Mutating a minibinder against an HPt domain

The target was an HPt domain-containing protein from Burkholderiaceae.

Target sequence: MSSLNRRGCEPLDAVTLDLSELREVYGERDLRMLLNIALDEFDCQRLLFEAAFERKQWNPAAHALHRLTGTVAFFVGDERALEPLSRLERALRLHQVALAERAAGQARATLVAFRAAFAAEQREVCNTTEEIDAHRAECRPGSGAARERG

Starting minibinder: MFDLSSRREIRRLLRELARLFRKKRKGRLTPRDQERVDELFDRIREYIKEHPGEGAAPIIKELLKRLEKRFNE

A model of the two together, with the target as the first chain:
């Protein structure tokens, strides 16, 4: 599926994180921890960005956006997905209000797409854990499972 | 302006570390590869020192800890 419209807004509904090498190196448990840390940092900075932007506090908004960009840059496979964030940050630092308001829509859409990508990866890790728990429940209840670790 | 060139460099270094870890898991890590691993850790640690306010810094710090531990296994 490569029918991206290069003349207008690109459809970034499914921003892809590049976790394959990290998953291989870290394993599921450590990757889960990294994703939890990343998502927590992302949510915190997104709240700070939105509050500052709403209050027209351009430098604090740019600072929060800088941190958001850094967080997602660590995981993104294609750095071009970061351009809307960088564009907005620059406009905020230059106090170019009209430019910032024009760039905010794409930047927010990008943040939504990254959050959805983080949440999807986090859920996959949780689903794996739930499948293990469900498998244990399907084995005879109270059988004194031989899988008890010593 | 957001310093993408520095982040692109860090991401490249982390990707190279992951590749070298893959070589280690397959028993193919050479002494020259180990020297490169040490250099990569040093360069990433210097980045964290220079950018302590970056949103990625806690994540990269934790990543480095765990990679270094696994390379020493």
């Amino acid at each position: 599926m490569s029918s991206l419209n290069r003349r207008g807004c690109e459809p970034l509904d499914a921003v892809t994180l590049d976790l394959s090498e990290l998953r291989e190196v870290y394993g599921e448990r450590d990757l889960r921890m990294l994703l939890n840390i990343a998502l927590d940092e992302f949510d915190c900075q997104r709240l700070l960005f939105e509050a500052a932007f709403e209050r027209k506090q351009w430098n604090p908004a740019a600072h929060a956006l800088h941190r958001l960009t850094g967080t997602v840059a660590f995981f993104v496979g294609d750095e071009r997905a970061l351009e809307p964030l960088s564009r907005l940050e620059r406009a905020l630092r230059l106090h170019q209000v009209a430019l910032a308001e024009r760039a905010a829509g794409q930047a927010r859409a990008t943040l939504v797409a990254f959050r959805a990508a983080f949440a999807a990866e986090q859920r996959e890790v949780c689903n794996t854990t739930e499948e293990i728990d469900a498998h244990r429940a399907e084995c005879r209840p109270g059988s004194g499972a031989a899988r008890e670790r010593g | 302006m957001f310093d993408l060139s520095s982040r692109r460099e860090i991401r490249r270094l982390l990707r190279e570390l992951a590749r070298l870890f893959r070589k280690k898991r397959k028993g193919r890590l050479t002494p020259r590869d180990q020297e490169r691993v040490d250099e990569l850790f040093d360069r990433i640690r210097e980045y964290i020192k220079e950018h302590p306010g970056e949103g990625a810094a806690p994540i990269i710090k934790e990543l480095l800890k765990r990679l270094e531990k696994r390379f020493n296994e």

The structures and outcomes described here were computed by a model and have not been verified by measurement.

The first variant was Gly53→Asp, at a binder loop position that only grazed the target's Arg67. Predicted binding improved, and this became the running best. Asp53 rested against the target's His63, while a few packing contacts elsewhere dropped away. A side chain probably gave the loop more to lean on, and a negative charge may suit the nearby histidines and arginine.

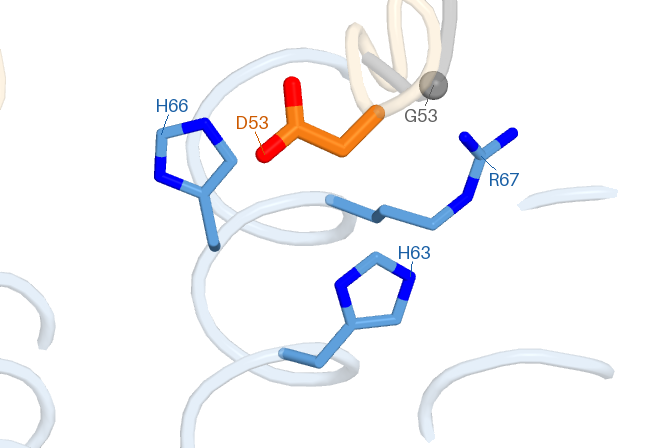
Gly53→Asp near the target's His63, His66 and Arg67, with the old residue gray, the new one orange and the target blue. Only one of the repeated predictions is pictured each time, with dashes for its possible hydrogen bonds; a bond that most other predictions lack is treated as absent in the text.

Arg66→Lys changed a residue in the binder's third helix that lay against the target's Asp30 and Met33, forming a salt bridge with Asp30. The modelled interaction kept roughly the strength of the running best, which stayed in place. Lysine made the same contacts, as might be expected of another long, positive side chain.

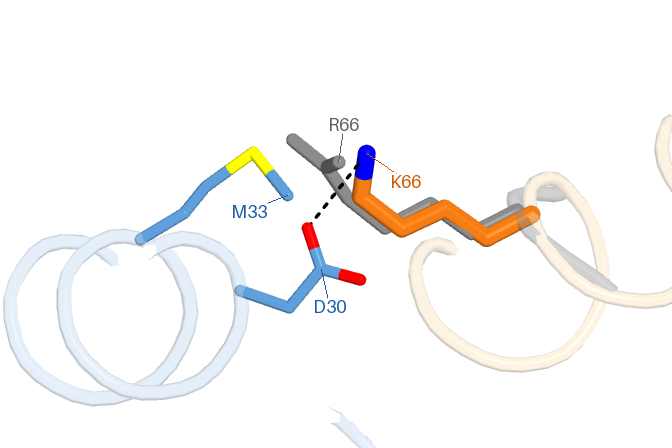
Arg66→Lys with the target's Asp30 and Met33.

Ala56→Gly and Glu62→Gln came together in the third helix, where Ala56 touched the target's Phe74 and Glu62 its Leu34 and Ile37. Predicted engagement of the target waned, and the pair was dropped. Gly56 barely reached the target, Gln62 kept only Ile37, and the binder's Arg11 lost a hydrogen bond to the Phe74 backbone. Either mutation could have been responsible.

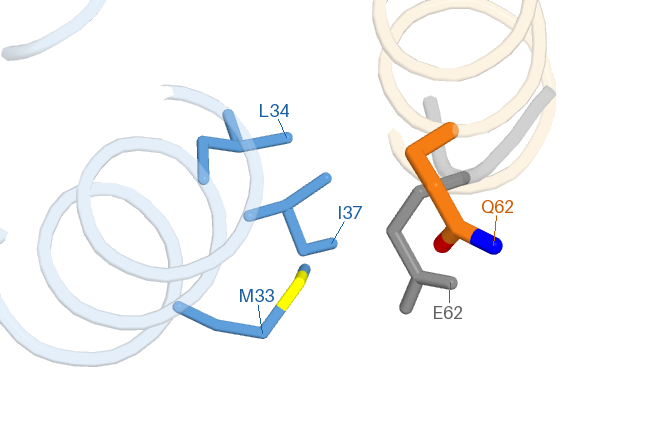
Glu62→Gln with the target's Met33, Leu34 and Ile37.

Gly55→Arg replaced a loop glycine whose backbone hydrogen-bonded to the target's Thr71. Computed binding deteriorated sharply, and the variant was discarded. The model could not place the binder reliably. The loop probably sits too close to the target for a side chain here, or needs a backbone shape that glycine adopts most easily.

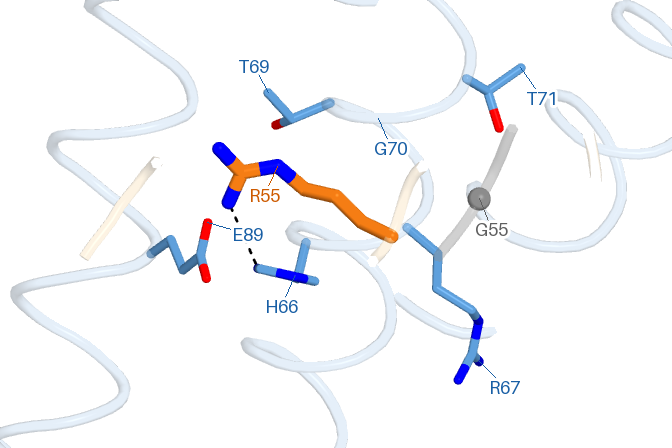
Gly55→Arg with the target's His66, Arg67, Thr69, Gly70, Thr71 and Glu89.

The next variant combined Arg19→Gln in the first helix with Pro52→Ala in the loop. The old residues just brushed the target's Glu21 and Arg67, respectively. The predicted interaction lost strength against the running best, so neither was kept. Neither new residue held a steady contact, the binder's Asp53 left His63, and its Arg7 traded packing on the target's Gly70 for hydrogen bonds to the target backbone. A looser loop or the loss of a positive charge could account for the decline.

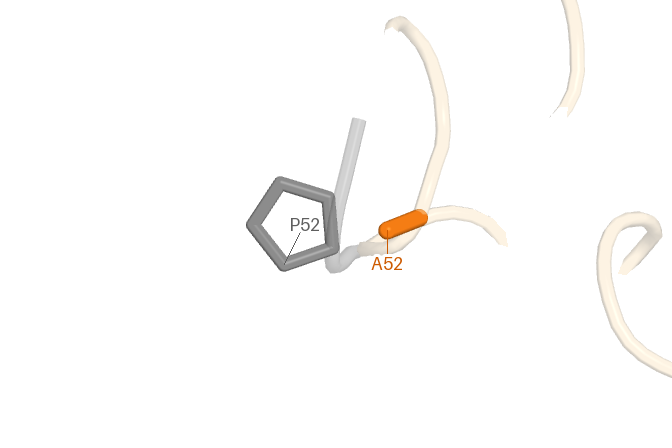
Pro52→Ala, with no target residue near enough to draw.

Ala56→Gly was then tried alone, removing the methyl group that met the target's Phe74. Modelled engagement weakened, leaving the running best as it was. Gly56 only skimmed the target's Arg67, Gly70 and Thr71, and Arg11 again lost its bond to the Phe74 backbone. This mutation was thus enough to do harm without Glu62→Gln, probably because alanine both covers the ring and steadies the helix.

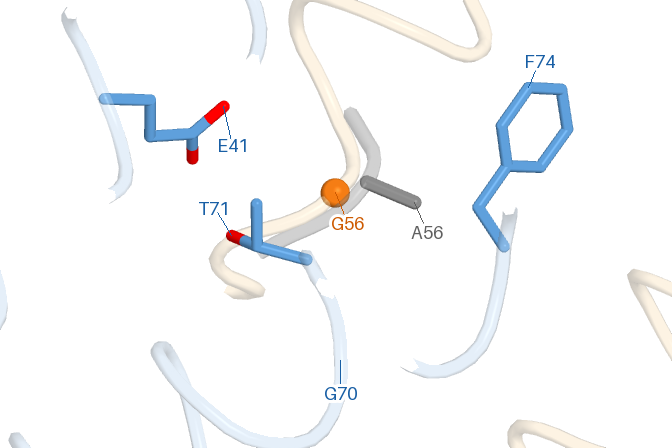
Ala56→Gly with the target's Glu41, Gly70, Thr71 and Phe74.

Arg15→Lys altered a first-helix residue that lay against the target's Glu21 and formed a salt bridge with it. Predicted binding was essentially unchanged, and the mutation was not adopted. Lysine preserved both contacts, suggesting that either positive side chain serves here.

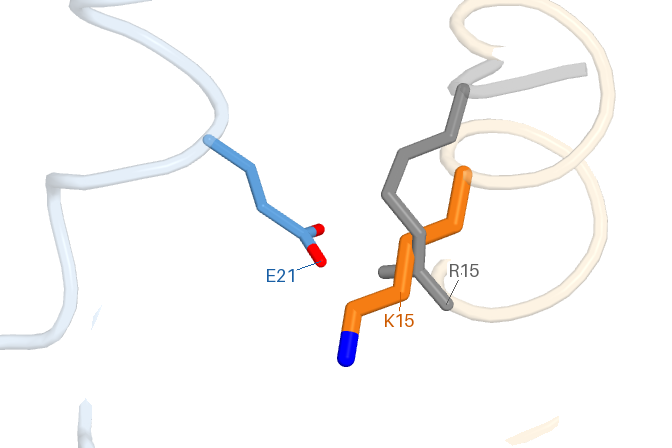
Arg15→Lys with the target's Glu21.

Further along that helix came Arg22→Lys, where the arginine rested on the target's Glu24. The computed interaction held at about the same strength, so the running best stood. Lys22 added a salt bridge to Glu24, and the binder's Leu67 picked up the target's Val25. A surface salt bridge competes with water, which may be why it brought no clear benefit.

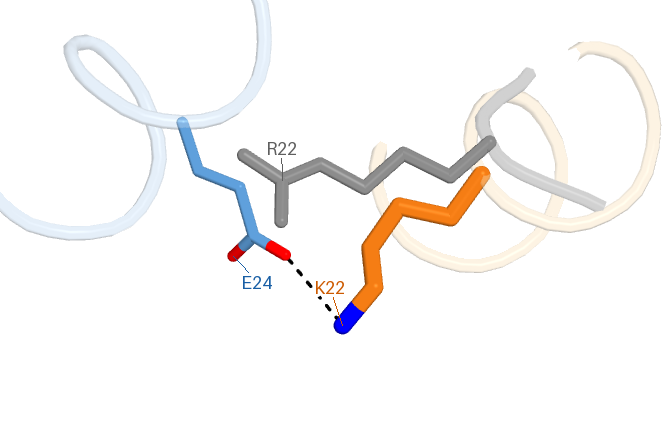
Arg22→Lys with the target's Glu24, the old binder overlaid on the new pose.

Gly55→Ser put a small side chain on the loop residue bonded to the target's Thr71. Predicted engagement fell, and glycine stayed. The Ser55 backbone bonded to the target's His66 instead, and the binder's Ala56, Glu62 and Arg66 lost packing against Phe74, Leu34 and Asp30, respectively. Even serine seemed to unseat the third helix, though it cost less than arginine had.

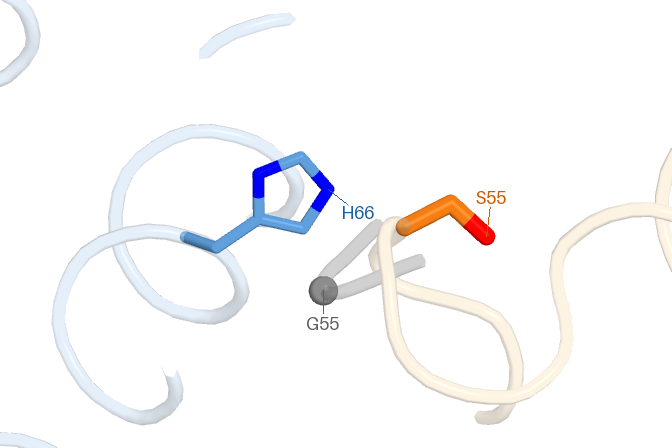
Gly55→Ser with the target's His66, the old binder overlaid on the new pose.

Leu63→Val and Arg70→Ala shortened side chains in the third helix. Leu63 nestled against the target's Tyr26, Leu34 and Phe74, while Arg70 formed a salt bridge with its Asp30. Modelled binding stayed about level, and the pair was not carried forward. Val63 kept the same neighbours and gained a backbone hydrogen bond to Tyr26, whereas Ala70 made no lasting contact. The salt bridge looked dispensable, unless valine made up for its loss.

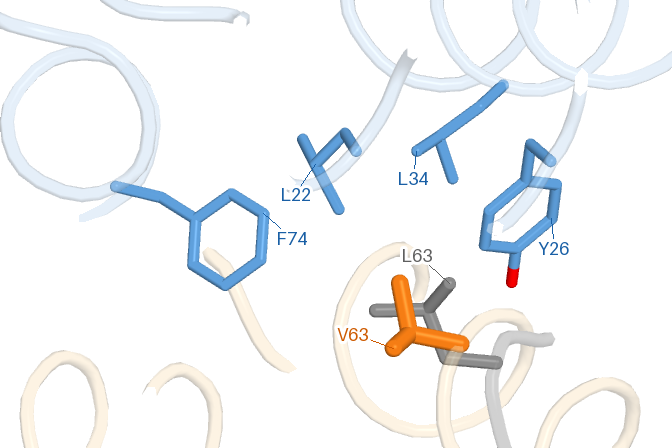
Leu63→Val with the target's Leu22, Tyr26, Leu34 and Phe74.

Arg8→Asp and Arg22→Asn removed positive charges from the first helix, where Arg8 paired with the target's Glu79 and Arg22 leaned on its Glu24. The predicted interaction was about as strong as before, and the running best remained. Asp8 sat near the like charge of Glu79, Asn22 hydrogen-bonded to Glu24, and the binder's Pro58 met the target's Glu41. Either the repulsion mattered little or the new contacts offset it.

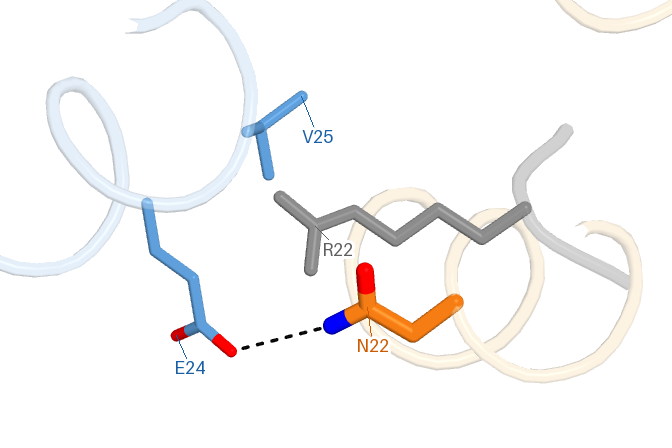
Arg22→Asn with the target's Glu24 and Val25.

Leu63→Phe enlarged the binder residue lying among the target's Tyr26, Leu34 and Phe74. Computed engagement declined, and the mutation was set aside. Phe63 kept those partners and also reached the target's Leu22, so the contacts alone do not explain the result. A rigid ring may simply fit this space poorly.

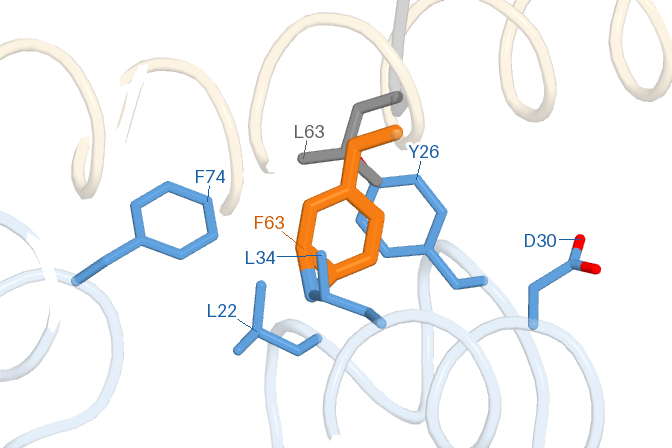
Leu63→Phe with the target's Leu22, Tyr26, Asp30, Leu34 and Phe74.

Leu63→Lys was paired with Arg70→Tyr, again changing the leucine against the target's Tyr26, Leu34 and Phe74 and the arginine bridged to its Asp30. Predicted binding improved greatly, making this the running best. Lys63 lay along Tyr26 and Leu34 but left Phe74. Tyr70 packed against Tyr26 and hydrogen-bonded to both its backbone and Asp30, and the first helix gained contacts with the target's Glu21 and Phe74. Tyrosine's ring and hydroxyl plausibly suit this partly aromatic, partly acidic patch, while lysine's carbon stem can do some of leucine's packing. Neither mutation was tested alone, so the gain belongs to the pair.

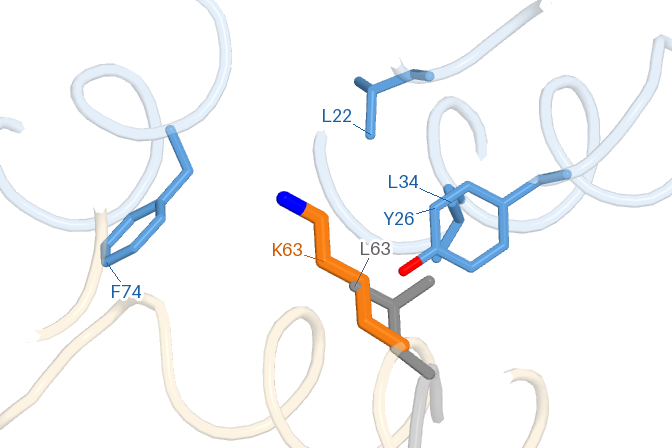
Leu63→Lys with the target's Leu22, Tyr26, Leu34 and Phe74.

Leu67→Ile reshaped a third-helix side chain that rested on the target's Tyr26. The modelled interaction lost much of its strength, and leucine was retained. No dependable binding arrangement emerged. Isoleucine branches closer to the backbone, which may have disturbed the helix or its fit against Tyr26.

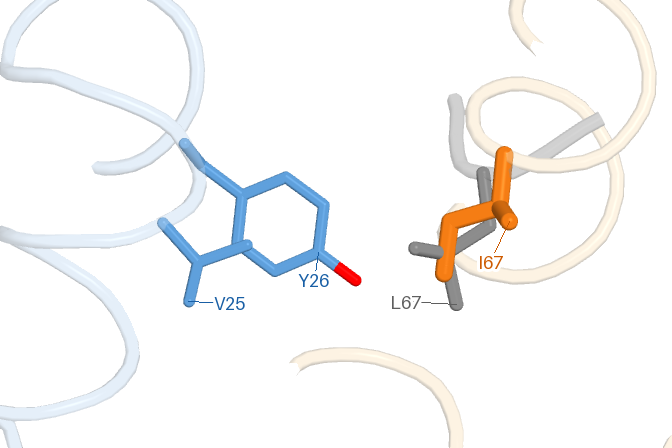
Leu67→Ile with the target's Val25 and Tyr26.

Arg66→Leu replaced a residue that now touched the target's Tyr26, Asp30 and Met33 and still formed a salt bridge with Asp30. Predicted engagement intensified, and the variant became the running best. Leu66 gave up the bridge but kept the packing and extended it to Leu34, while the binder's Asp53 shifted from the target's His63 and Arg67 to its His66. Leucine probably suited these largely nonpolar neighbours better, especially with Tyr70 available to bond to Asp30.

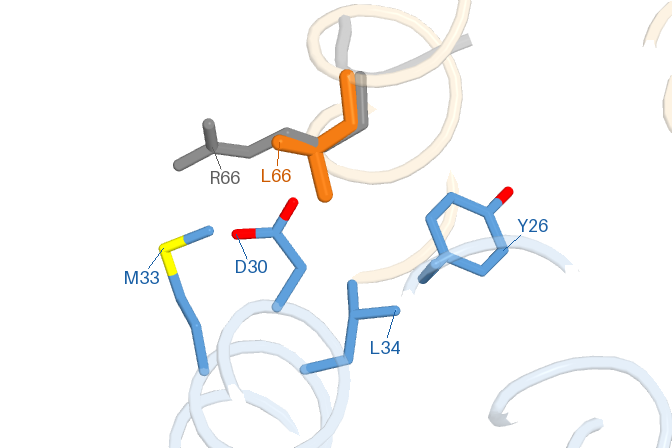
Arg66→Leu with the target's Tyr26, Asp30, Met33 and Leu34.

Arg11→Gln came with Lys63→Met. In the first helix, Arg11 packed against the target's Ala73 and Phe74, hydrogen-bonded to the Ala73 backbone and paired with Glu79, while Lys63 touched the target's Tyr26 and Leu34. Computed binding deteriorated, and both were dropped. Gln11 kept only Phe74. Met63 added a contact with that ring, but the binder's Arg7 and Ala56 lost theirs. Losing arginine's polar links is a plausible cause, though methionine may have contributed.

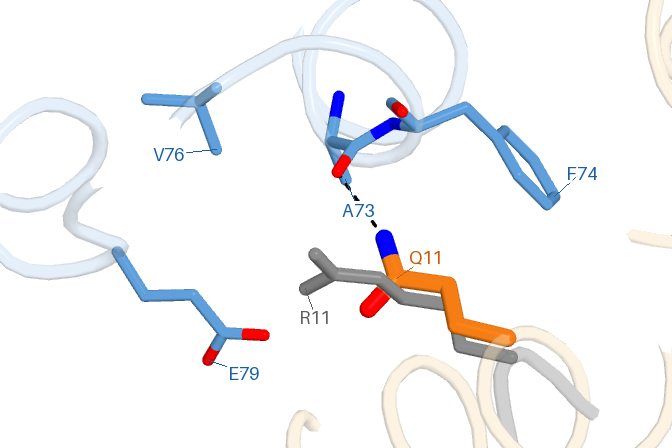
Arg11→Gln with the target's Ala73, Phe74, Val76 and Glu79.

The best design overall carried Gly53→Asp, Leu63→Lys, Arg66→Leu and Arg70→Tyr. It was predicted to bind far better than the starting design, with a confidently modelled interface.

Final minibinder: MFDLSSRREIRRLLRELARLFRKKRKGRLTPRDQERVDELFDRIREYIKEHPDEGAAPIIKEKLKLLEKYFNE

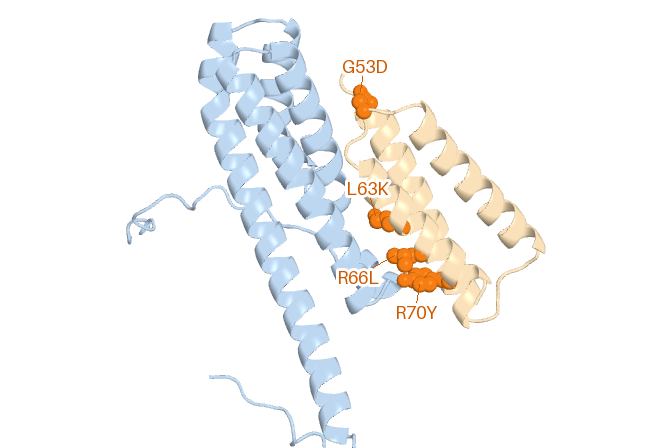
The final complex, with the target pale blue, the binder pale orange and the side chains that differ from the start as orange spheres.

The predictions favor a binder that covers two nonpolar areas of this target. Around the target's Phe74, the binder's Ile10, Leu14, Ala56 and Ile60 supply packing, with Ile59 on neighbouring Phe75 and Arg11 adding polar links. Around the target's Tyr26, Met33 and Leu34, the model prefers leucine at binder positions 66 and 67, together with the pairing of Lys63 and Tyr70. In the binder's loop it favors aspartate at 53 and glycine at 55, close to the target's Thr71.

Charged contacts with the target's Glu21, Glu24 and Glu79 appear more forgiving at binder positions 8, 15 and 22, and a salt bridge to Asp30 seems unnecessary. The predictions argue against a side chain at 55, glycine at 56, phenylalanine at 63 and isoleucine at 67, and they suggest caution in replacing Arg11, Arg19 or Pro52, which were changed only alongside another mutation.